Mutating a nanobody against a Neoroseomonas eburnea ester cyclase

Target (the ester cyclase, possibly just one domain of it): MARIRAAFPDWREEIEEVVFEADRIVVRYVSTGTQDGPFLDRPPSGAKVRVDGISIFRIADGRIAEQWCLIDDLAFFQQIRQGAG

Starting nanobody: QVQLQESGGGLVQAGDSLRLSCAASGRTSEYNIRGWFRQAPGKEREFVAASLLNDYLADSVKGRFTISRNNAKNTVYLQMNSLKPEDTAVYYCVAIDLGYDYDGRLVIPHFYWGQGTQVTVSS

Computed backbone of the complex, before any changes:
């Protein structure tokens, strides 16, 4: 698995929303970066990407008991292929 | 790697106010959620309040509790007004450090808990 930071040195996540309800935490976030290195056999493209993500965690006894997540990898790979479309 | 120290718990009467403090030390990420959970006897630990970009409060304490931060002192506060007997619990401060999974693409929270401070509200 390619290391994201090697190809995207400025990779960062911004938290857009956190929702607390009962024993659940929902985090909606956006990951951004610029492809300045090779990634998955693609040369550096200079593509600027914005990738949405959401994670839901259930807390029990002070620990994560369950988690579910969705990350928009299709949009991620499309942006790399098209050079930040 | 985050260490939390709570203070301010105690025994009070219904209607009183109390202010809890939680000082943090150690390394934290850019996105460090600070908050409070509580656990009454025989119950699961439940969410009370959290602060990051916005403040979040459980429905049961809205209008009575306020969370605030002093970033220079790396300290979070829980102001508890109009206390009720049902607020009796051990209050735990928490730091939720949002990091990355193994490949760097999935946000994974890491939980750091204080040892807890007892709040007892008598009628």
């Amino acid at each position: 698995m390619a290391r994201i930071r090697a190809a995207f040195p400025d990779w960062r996540e911004e938290i857009e929303e956190v929702v607390f309800e009962a024993d659940r935490i929902v985090v909606r976030y956006v990951s951004t970066g610029t492809q300045d290195g090779p990634f998955l056999d693609r040369p550096p493209s200079g593509a600027k990407v914005r990738v949405d993500g959401i994670s839901i965690f259930r807390i029990a006894d002070g620990r994560i008991a369950e988690q579910w997540c969705l990350i928009d990898d299709l949009a991620f790979f499309q942006q790399i292929r098209q050079g930040a479309g | 790697q985050v260490q939390l120290q709570e203070s301010g718990g105690g025994l009070v009467q219904a209607g009183d106010s109390l202010r809890l403090s939680c000082a943090a030390s150690g390394r934290t990420s850019e996105y460090n959620i600070r908050g409070w959970f509580r656990q009454a006897p025989g119950k699961e630990r439940e969410f009370v309040a959290a602060s990051l970009l916005n403040d979040y409060l459980a429905d049961s304490v809205k209008g009575r509790f306020t969370i605030s931060r002093n970033n220079a002192k790396n300290t979070v506060y829980l102001q508890m007004n109009s206390l009720k007997p049902e607020d009796t619990a051990v209050y735990y401060c928490v730091a939720i450090d949002l990091g990355y999974d193994y490949d760097g693409r999935l946000v994974i929270p890491h939980f750091y808990w204080g040892q807890g401070t007892q709040v007892t509200v008598s009628s």

The site lay mostly on the target's strands, with hydrophobic I15, V18, F20, F57 and I64 alongside charged R12, E13 and E14. CDR3 also reached the target's N-terminus. Every structure and binding outcome here was computed, and none was measured. Mutations are always in the nanobody, numbered sequentially rather than by an antibody scheme.

Step 1 was Y31L in CDR1, where the tyrosine hydrogen-bonded to target R12 and lay against E13, E14 and I15. Predicted binding was reduced, and the model found no reliable pose. Leucine probably suited this charged patch poorly because it has no polar tip.

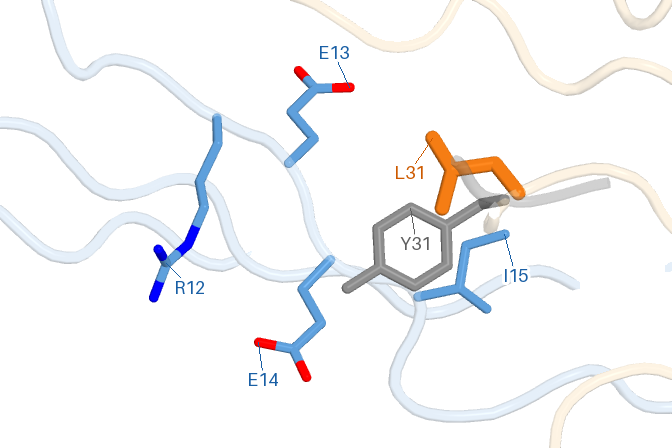
Y31L beside target R12, E13, E14 and I15, with the old side chain gray, the new one orange and the target blue. Only one of the repeated predictions is pictured each time, with dashes for its possible hydrogen bonds; the description keeps to bonds found in a majority of the models.

Step 2, L52Y/L98K, replaced a CDR2 and a CDR3 leucine that both touched target I15. It ranked worse than the starting design and had no dependable placement. Added bulk or charge beside a hydrophobic residue could have been responsible.

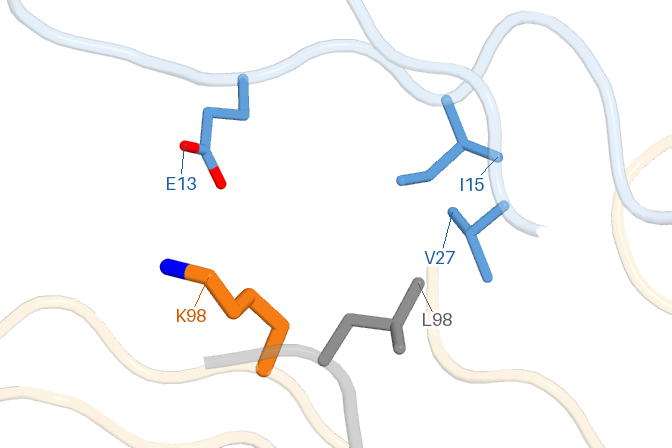
L98K, overlaid on the earlier pose, with target E13, I15 and V27.

Step 3 was Y31M/G99A/I108G. Besides the tyrosine at target R12, it changed CDR3's G99, which had no lasting contact, and I108, which grazed target Q67. The variant scored below the start. Its pose was uncertain, and no single mutation could be blamed.

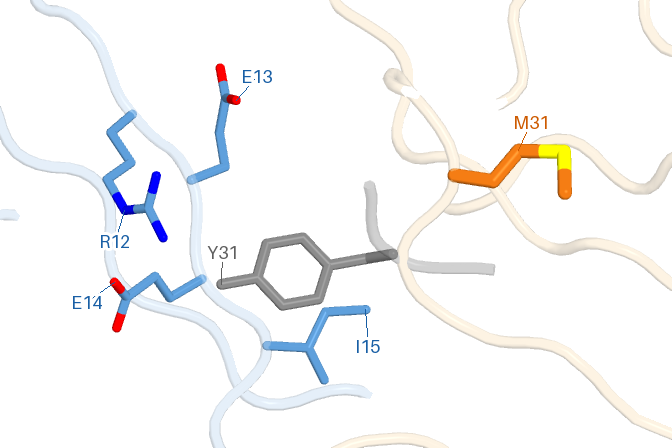
Y31M with target R12, E13, E14 and I15.

Step 4, Y31G/A50T/I108G, removed the same tyrosine and isoleucine and enlarged CDR2's A50, which rested on target F20. This was less likely to bind, by the model. No clear pose emerged, perhaps because of lost packing or crowding at F20.

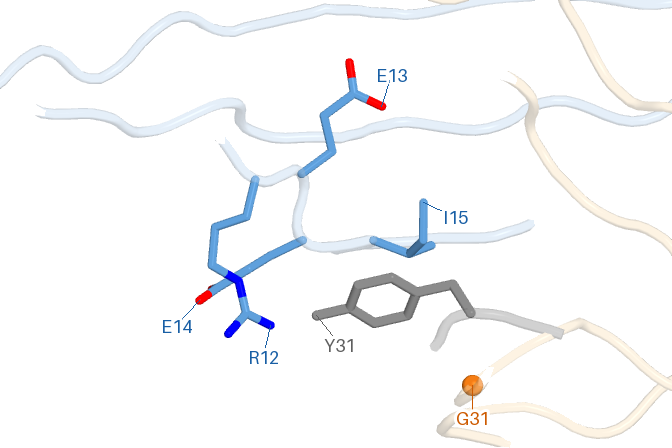
Y31G, overlaid on the earlier pose, near target R12, E13, E14 and I15.

Step 5 tried Y31K alone at the contact with target R12 through I15. It was predicted to be neutral, so the starting design stayed. The lysine formed a salt bridge with target E14 but sat near the like-charged R12, and the two effects may have cancelled.

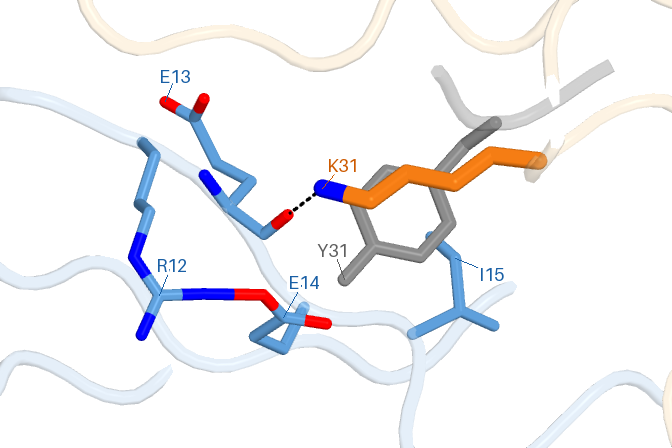
Y31K among target R12, E13, E14 and I15.

Step 6 was Y100R in CDR3, where the ring lay against target W11 and E13. Predicted binding was essentially unchanged. Arginine made a salt bridge with E13, plausibly offsetting the loss of W11 packing and of nanobody L52's contact with target I15.

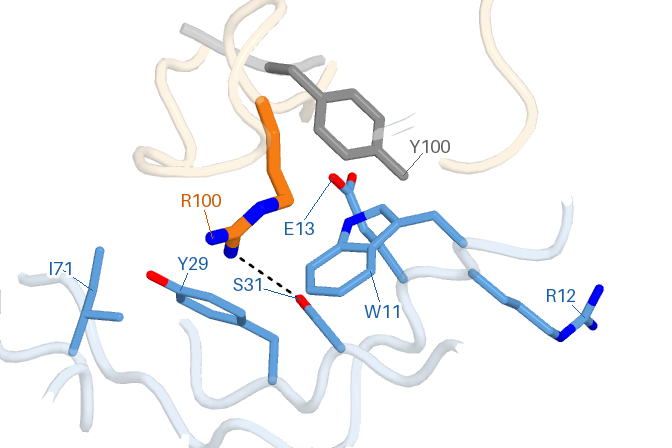
Y100R with target W11, E13 and Y29.

In step 7, I33G removed a CDR1 side chain that touched target V18. It ranked about level with the start. Glycine made no lasting contact, but nanobody L52 shifted from target I15 to V18 and nanobody V107 picked up I15, so neighbors seemingly compensated.

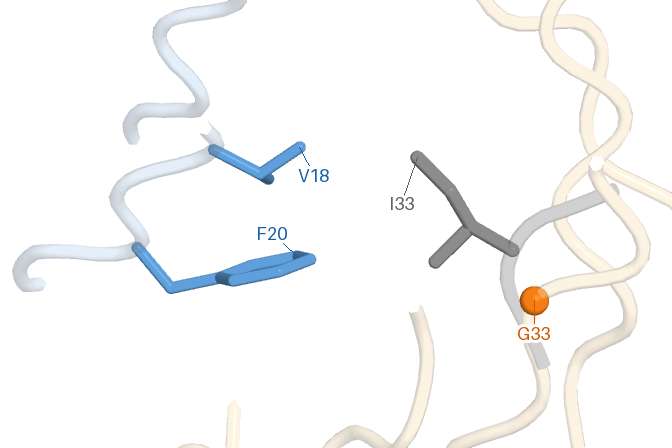
I33G near target V18 and F20.

Step 8 was R105Y/I108L in CDR3. R105 had touched target I4 and formed a salt bridge with D73, while I108 brushed target Q67. The pair was predicted to be deleterious. Without a trustworthy pose, the cause stayed unclear.

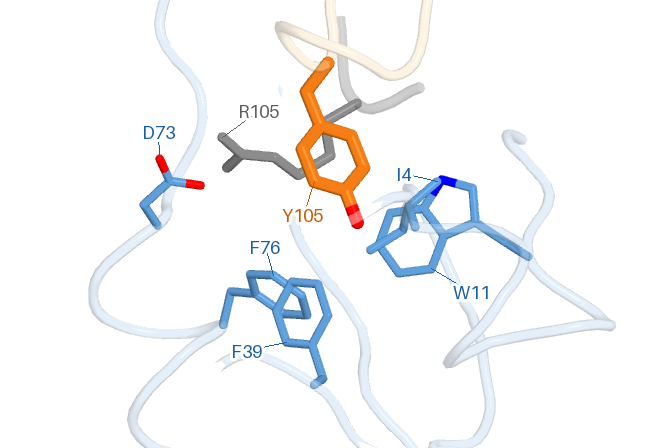
R105Y, overlaid on the earlier pose, with target I4, W11 and D73.

Step 9, Y102D, replaced a CDR3 ring resting on target R3. Predicted binding improved, making this the best design so far. The aspartate only skimmed target M1 and A2, so its own contacts did not explain the gain. Elsewhere, nanobody L53 reached target I15, Y100 reached target Y29, and R105 traded target I4 and D73 for C69. The smaller residue may have let the loops resettle.

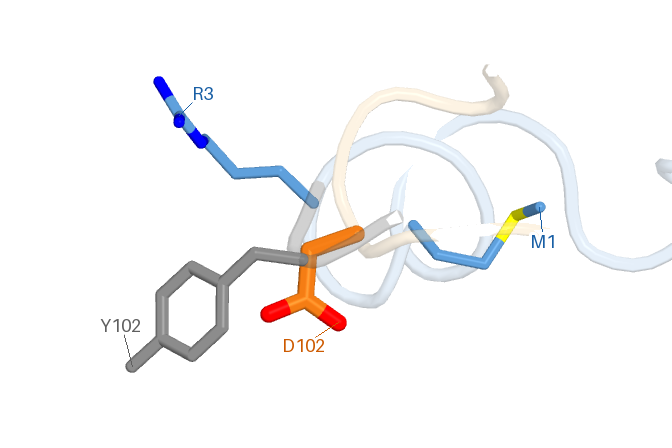
Y102D beside target M1 and R3.

Step 10 added T28L/F111L to the Y102D design. T28 in CDR1 had no regular contact, and F111 in CDR3 lay on target I59 and I64. The variant scored below its parent and was dropped. L28 stayed out of contact, while L111 kept both partners and added target R63. Nanobody framework residue F37 lost target I59, but polar contacts appeared elsewhere, leaving no clear explanation.

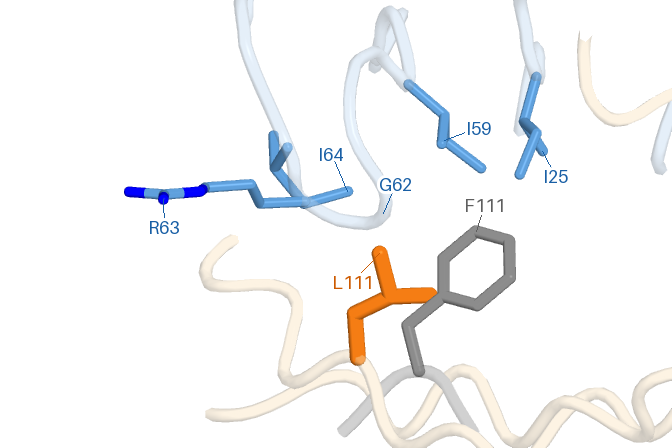
F111L with target I59, R63 and I64.

Step 11 paired Y31K/F111L, again on the Y102D design, where Y31 touched target I15 and F111 touched target I59 and I64. By the model, it was more likely to bind, and both mutations were carried forward. K31 lightly met target E13 and I15, and L111 lay on target R63 and I64. Nanobody F47 gained a backbone hydrogen bond with target A22, and L106 reached target I15. Neither mutation was tested alone on this background, so the credit belongs to the pair.

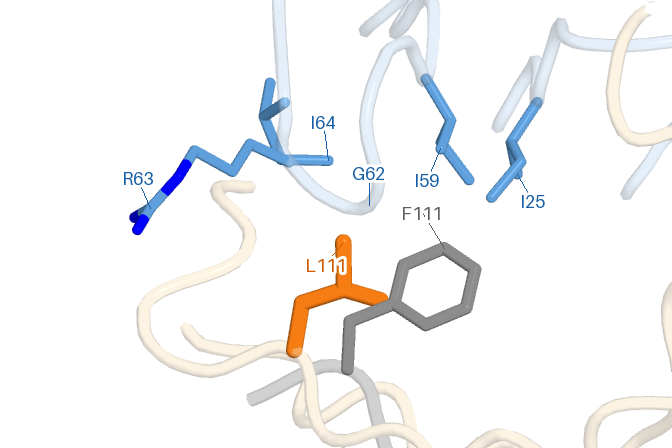
F111L among target I25, I59, R63 and I64.

Step 12 was I33F, at a residue now resting on target F20. It ranked far worse than the best design so far, with no reliable pose. Since glycine had been tolerated earlier, the likely problem was too little room for a ring.

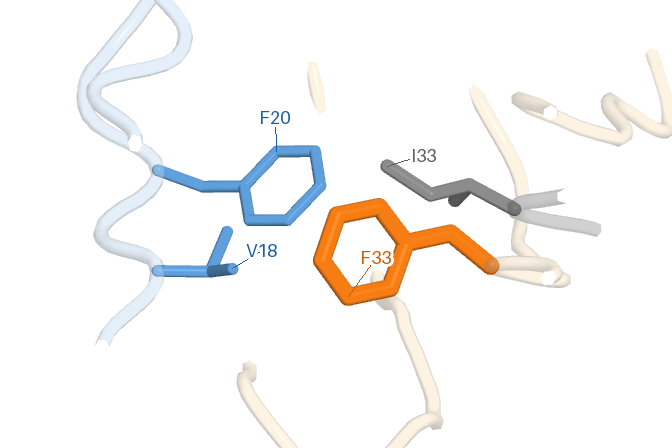
I33F beside target V18 and F20.

Step 13, I33F/R105N, combined that change at target F20 with replacing the arginine lying on target C69. Predicted binding fell sharply, and the placement was again uncertain. I33F alone had done similar damage, so little could be learned about R105N.

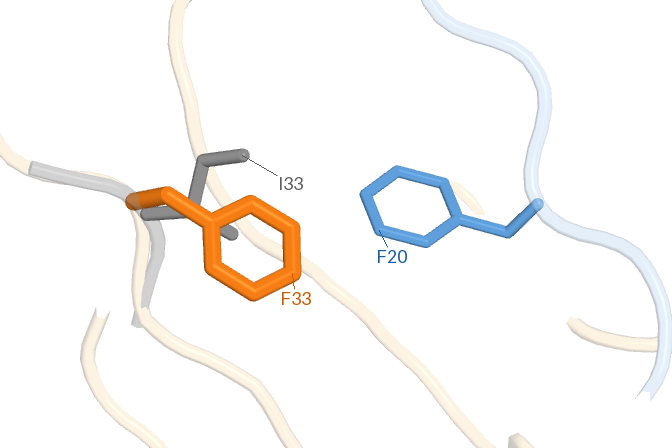
I33F, overlaid on the earlier pose, against target F20.

Step 14 was N54K/Y100T/P109G. Y100 touched target E13 and Y29, whereas N54 in CDR2 and P109 in CDR3 had no persistent contact at this stage. The variant ranked far better and became the best design so far. T100 hydrogen-bonded to target E13, while K54 and G109 made no stable contact. Nanobody K31 bonded to the backbone of target E13, and the backbones of nanobody D102 and G104 bonded to target I4 and W11, respectively, although some packing was lost elsewhere. A smaller residue at 100 and a more flexible one at 109 may have helped CDR3 seat, but the three mutations were not separated.

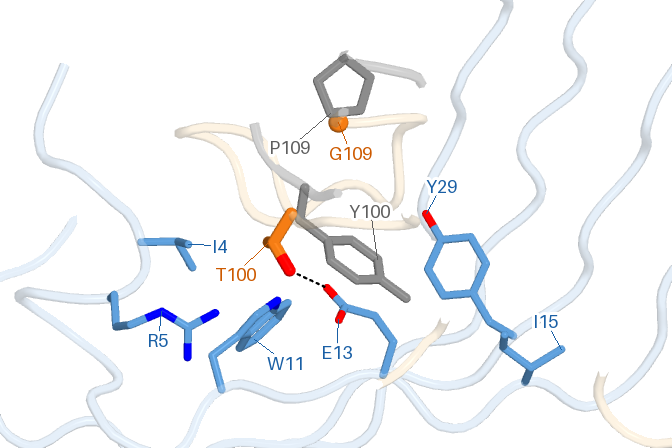
Y100T and P109G with target I4, W11, E13 and Y29.

Step 15, D103Y, changed a CDR3 residue only loosely touching target M1, I4 and I71. It was predicted to be neutral and was not kept. The ring reached target L40, a contact that apparently added little.

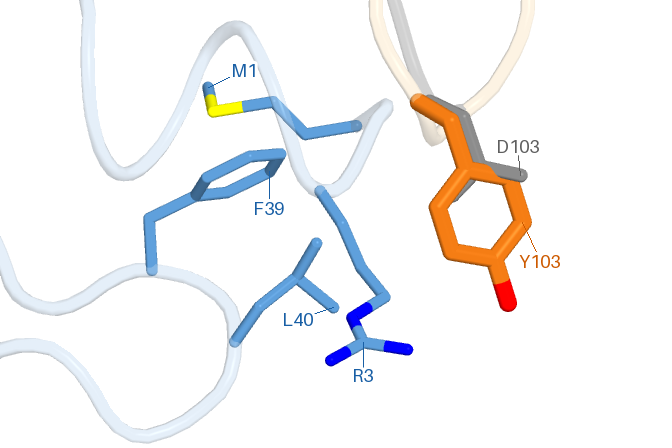
D103Y near target M1, F39 and L40.

Step 16 was I108F, where the isoleucine now sat on target F57 and I64. Predicted binding was greatly reduced. Phenylalanine kept those partners and added target I25, but nanobody E46 lost target A22 and L111 lost target R63. The larger ring may have pushed the surrounding interface apart.

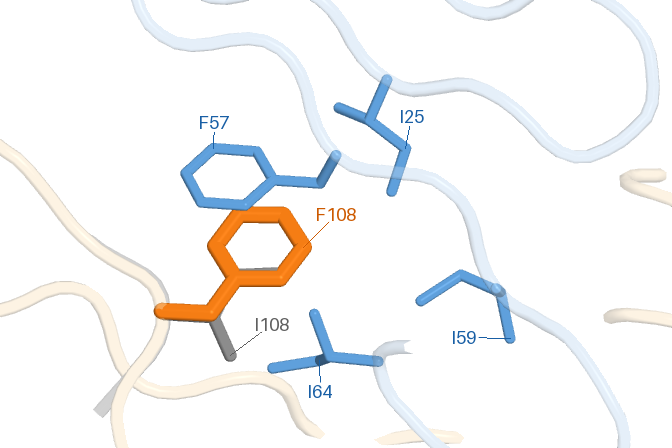
I108F among target I25, F57, I59 and I64.

Step 17 tried L53M in CDR2, against target I15. It scored about the same as the best design so far, and leucine stayed. Methionine kept the contact, as expected of a similarly sized hydrophobic residue.

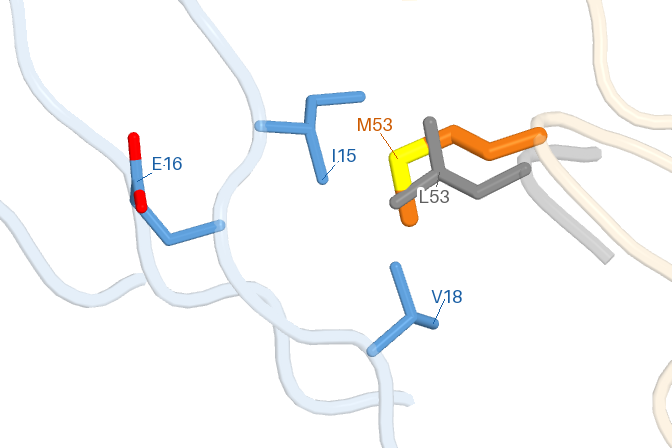
L53M beside target I15, E16 and V18.

Step 18 was T100E/L106D/L111W. T100 hydrogen-bonded to target E13, and L111 touched target R63. L106 lay against target E13, V27, Y29 and F57, with its backbone bonded to Y29 and S55. The trio was predicted to be strongly deleterious and gave no credible pose. Acids near E13, a charge in leucine's largely hydrophobic seat and tryptophan's bulk were all plausible causes.

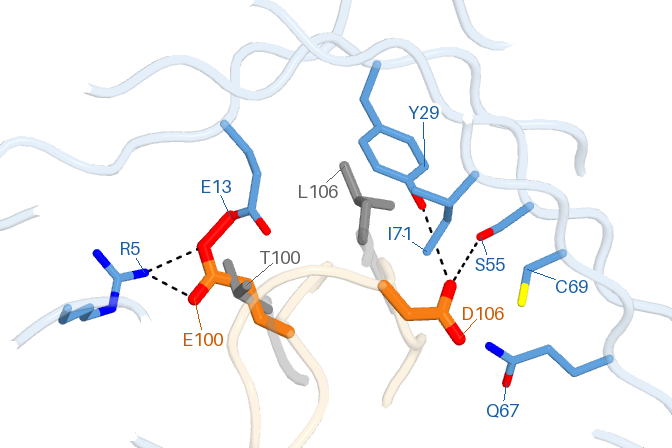
L106D and T100E with target E13, Y29 and S55.

Step 19 was L52S/I108K/L111Y. L52 grazed target I15 and V18, I108 sat on target F57 and I64, and L111 touched target R63. It was much less likely to bind, by the model, and had no settled pose. Lysine on a hydrophobic patch was one suspect, though it was not isolated.

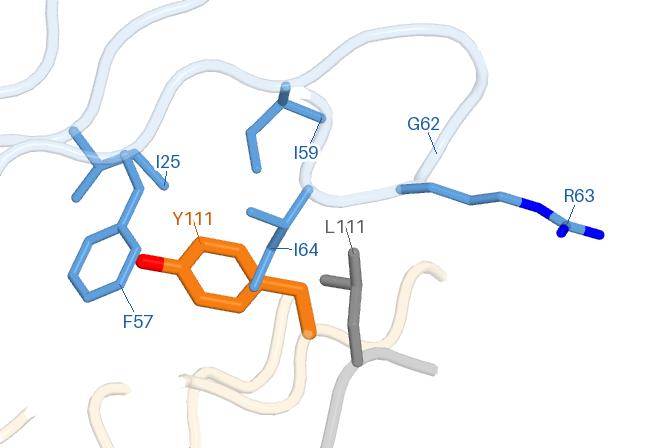
L111Y with target I59, R63 and I64.

The overall best was the step 14 design, Y31K/N54K/Y100T/Y102D/P109G/F111L. It ranked far better than the start, with a confidently predicted interface.

Final nanobody: QVQLQESGGGLVQAGDSLRLSCAASGRTSEKNIRGWFRQAPGKEREFVAASLLKDYLADSVKGRFTISRNNAKNTVYLQMNSLKPEDTAVYYCVAIDLGTDDDGRLVIGHLYWGQGTQVTVSS

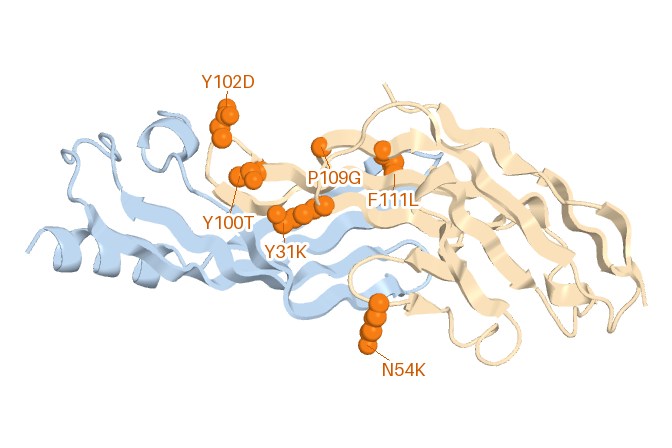
The final complex, with the target pale blue, the nanobody pale orange and the mutated side chains as orange spheres.

For this target, the predictions favor well-fitted hydrophobic contacts bordered by hydrogen bonds. Nanobody I33, F47, A50 and Y56 covered target F20, and position 53 took leucine or methionine against target I15. In CDR3, L106 and I108 supplied aliphatic side chains to the surface around target F57, while L111 met target R63 and framework W113 met target I59 and G62. Near target E13, the favored design had hydrogen-bond donors, K31 and T100. Aspartate was preferred to tyrosine at nanobody position 102, whose backbone, like that of G104, helped hold CDR3 in place.

The predictions argue most clearly against phenylalanine at nanobody positions 33 and 108, and against leucine at 31. More tentatively, since these came only in combinations, they disfavor charges at 98, 106 and 108 and an acid at 100.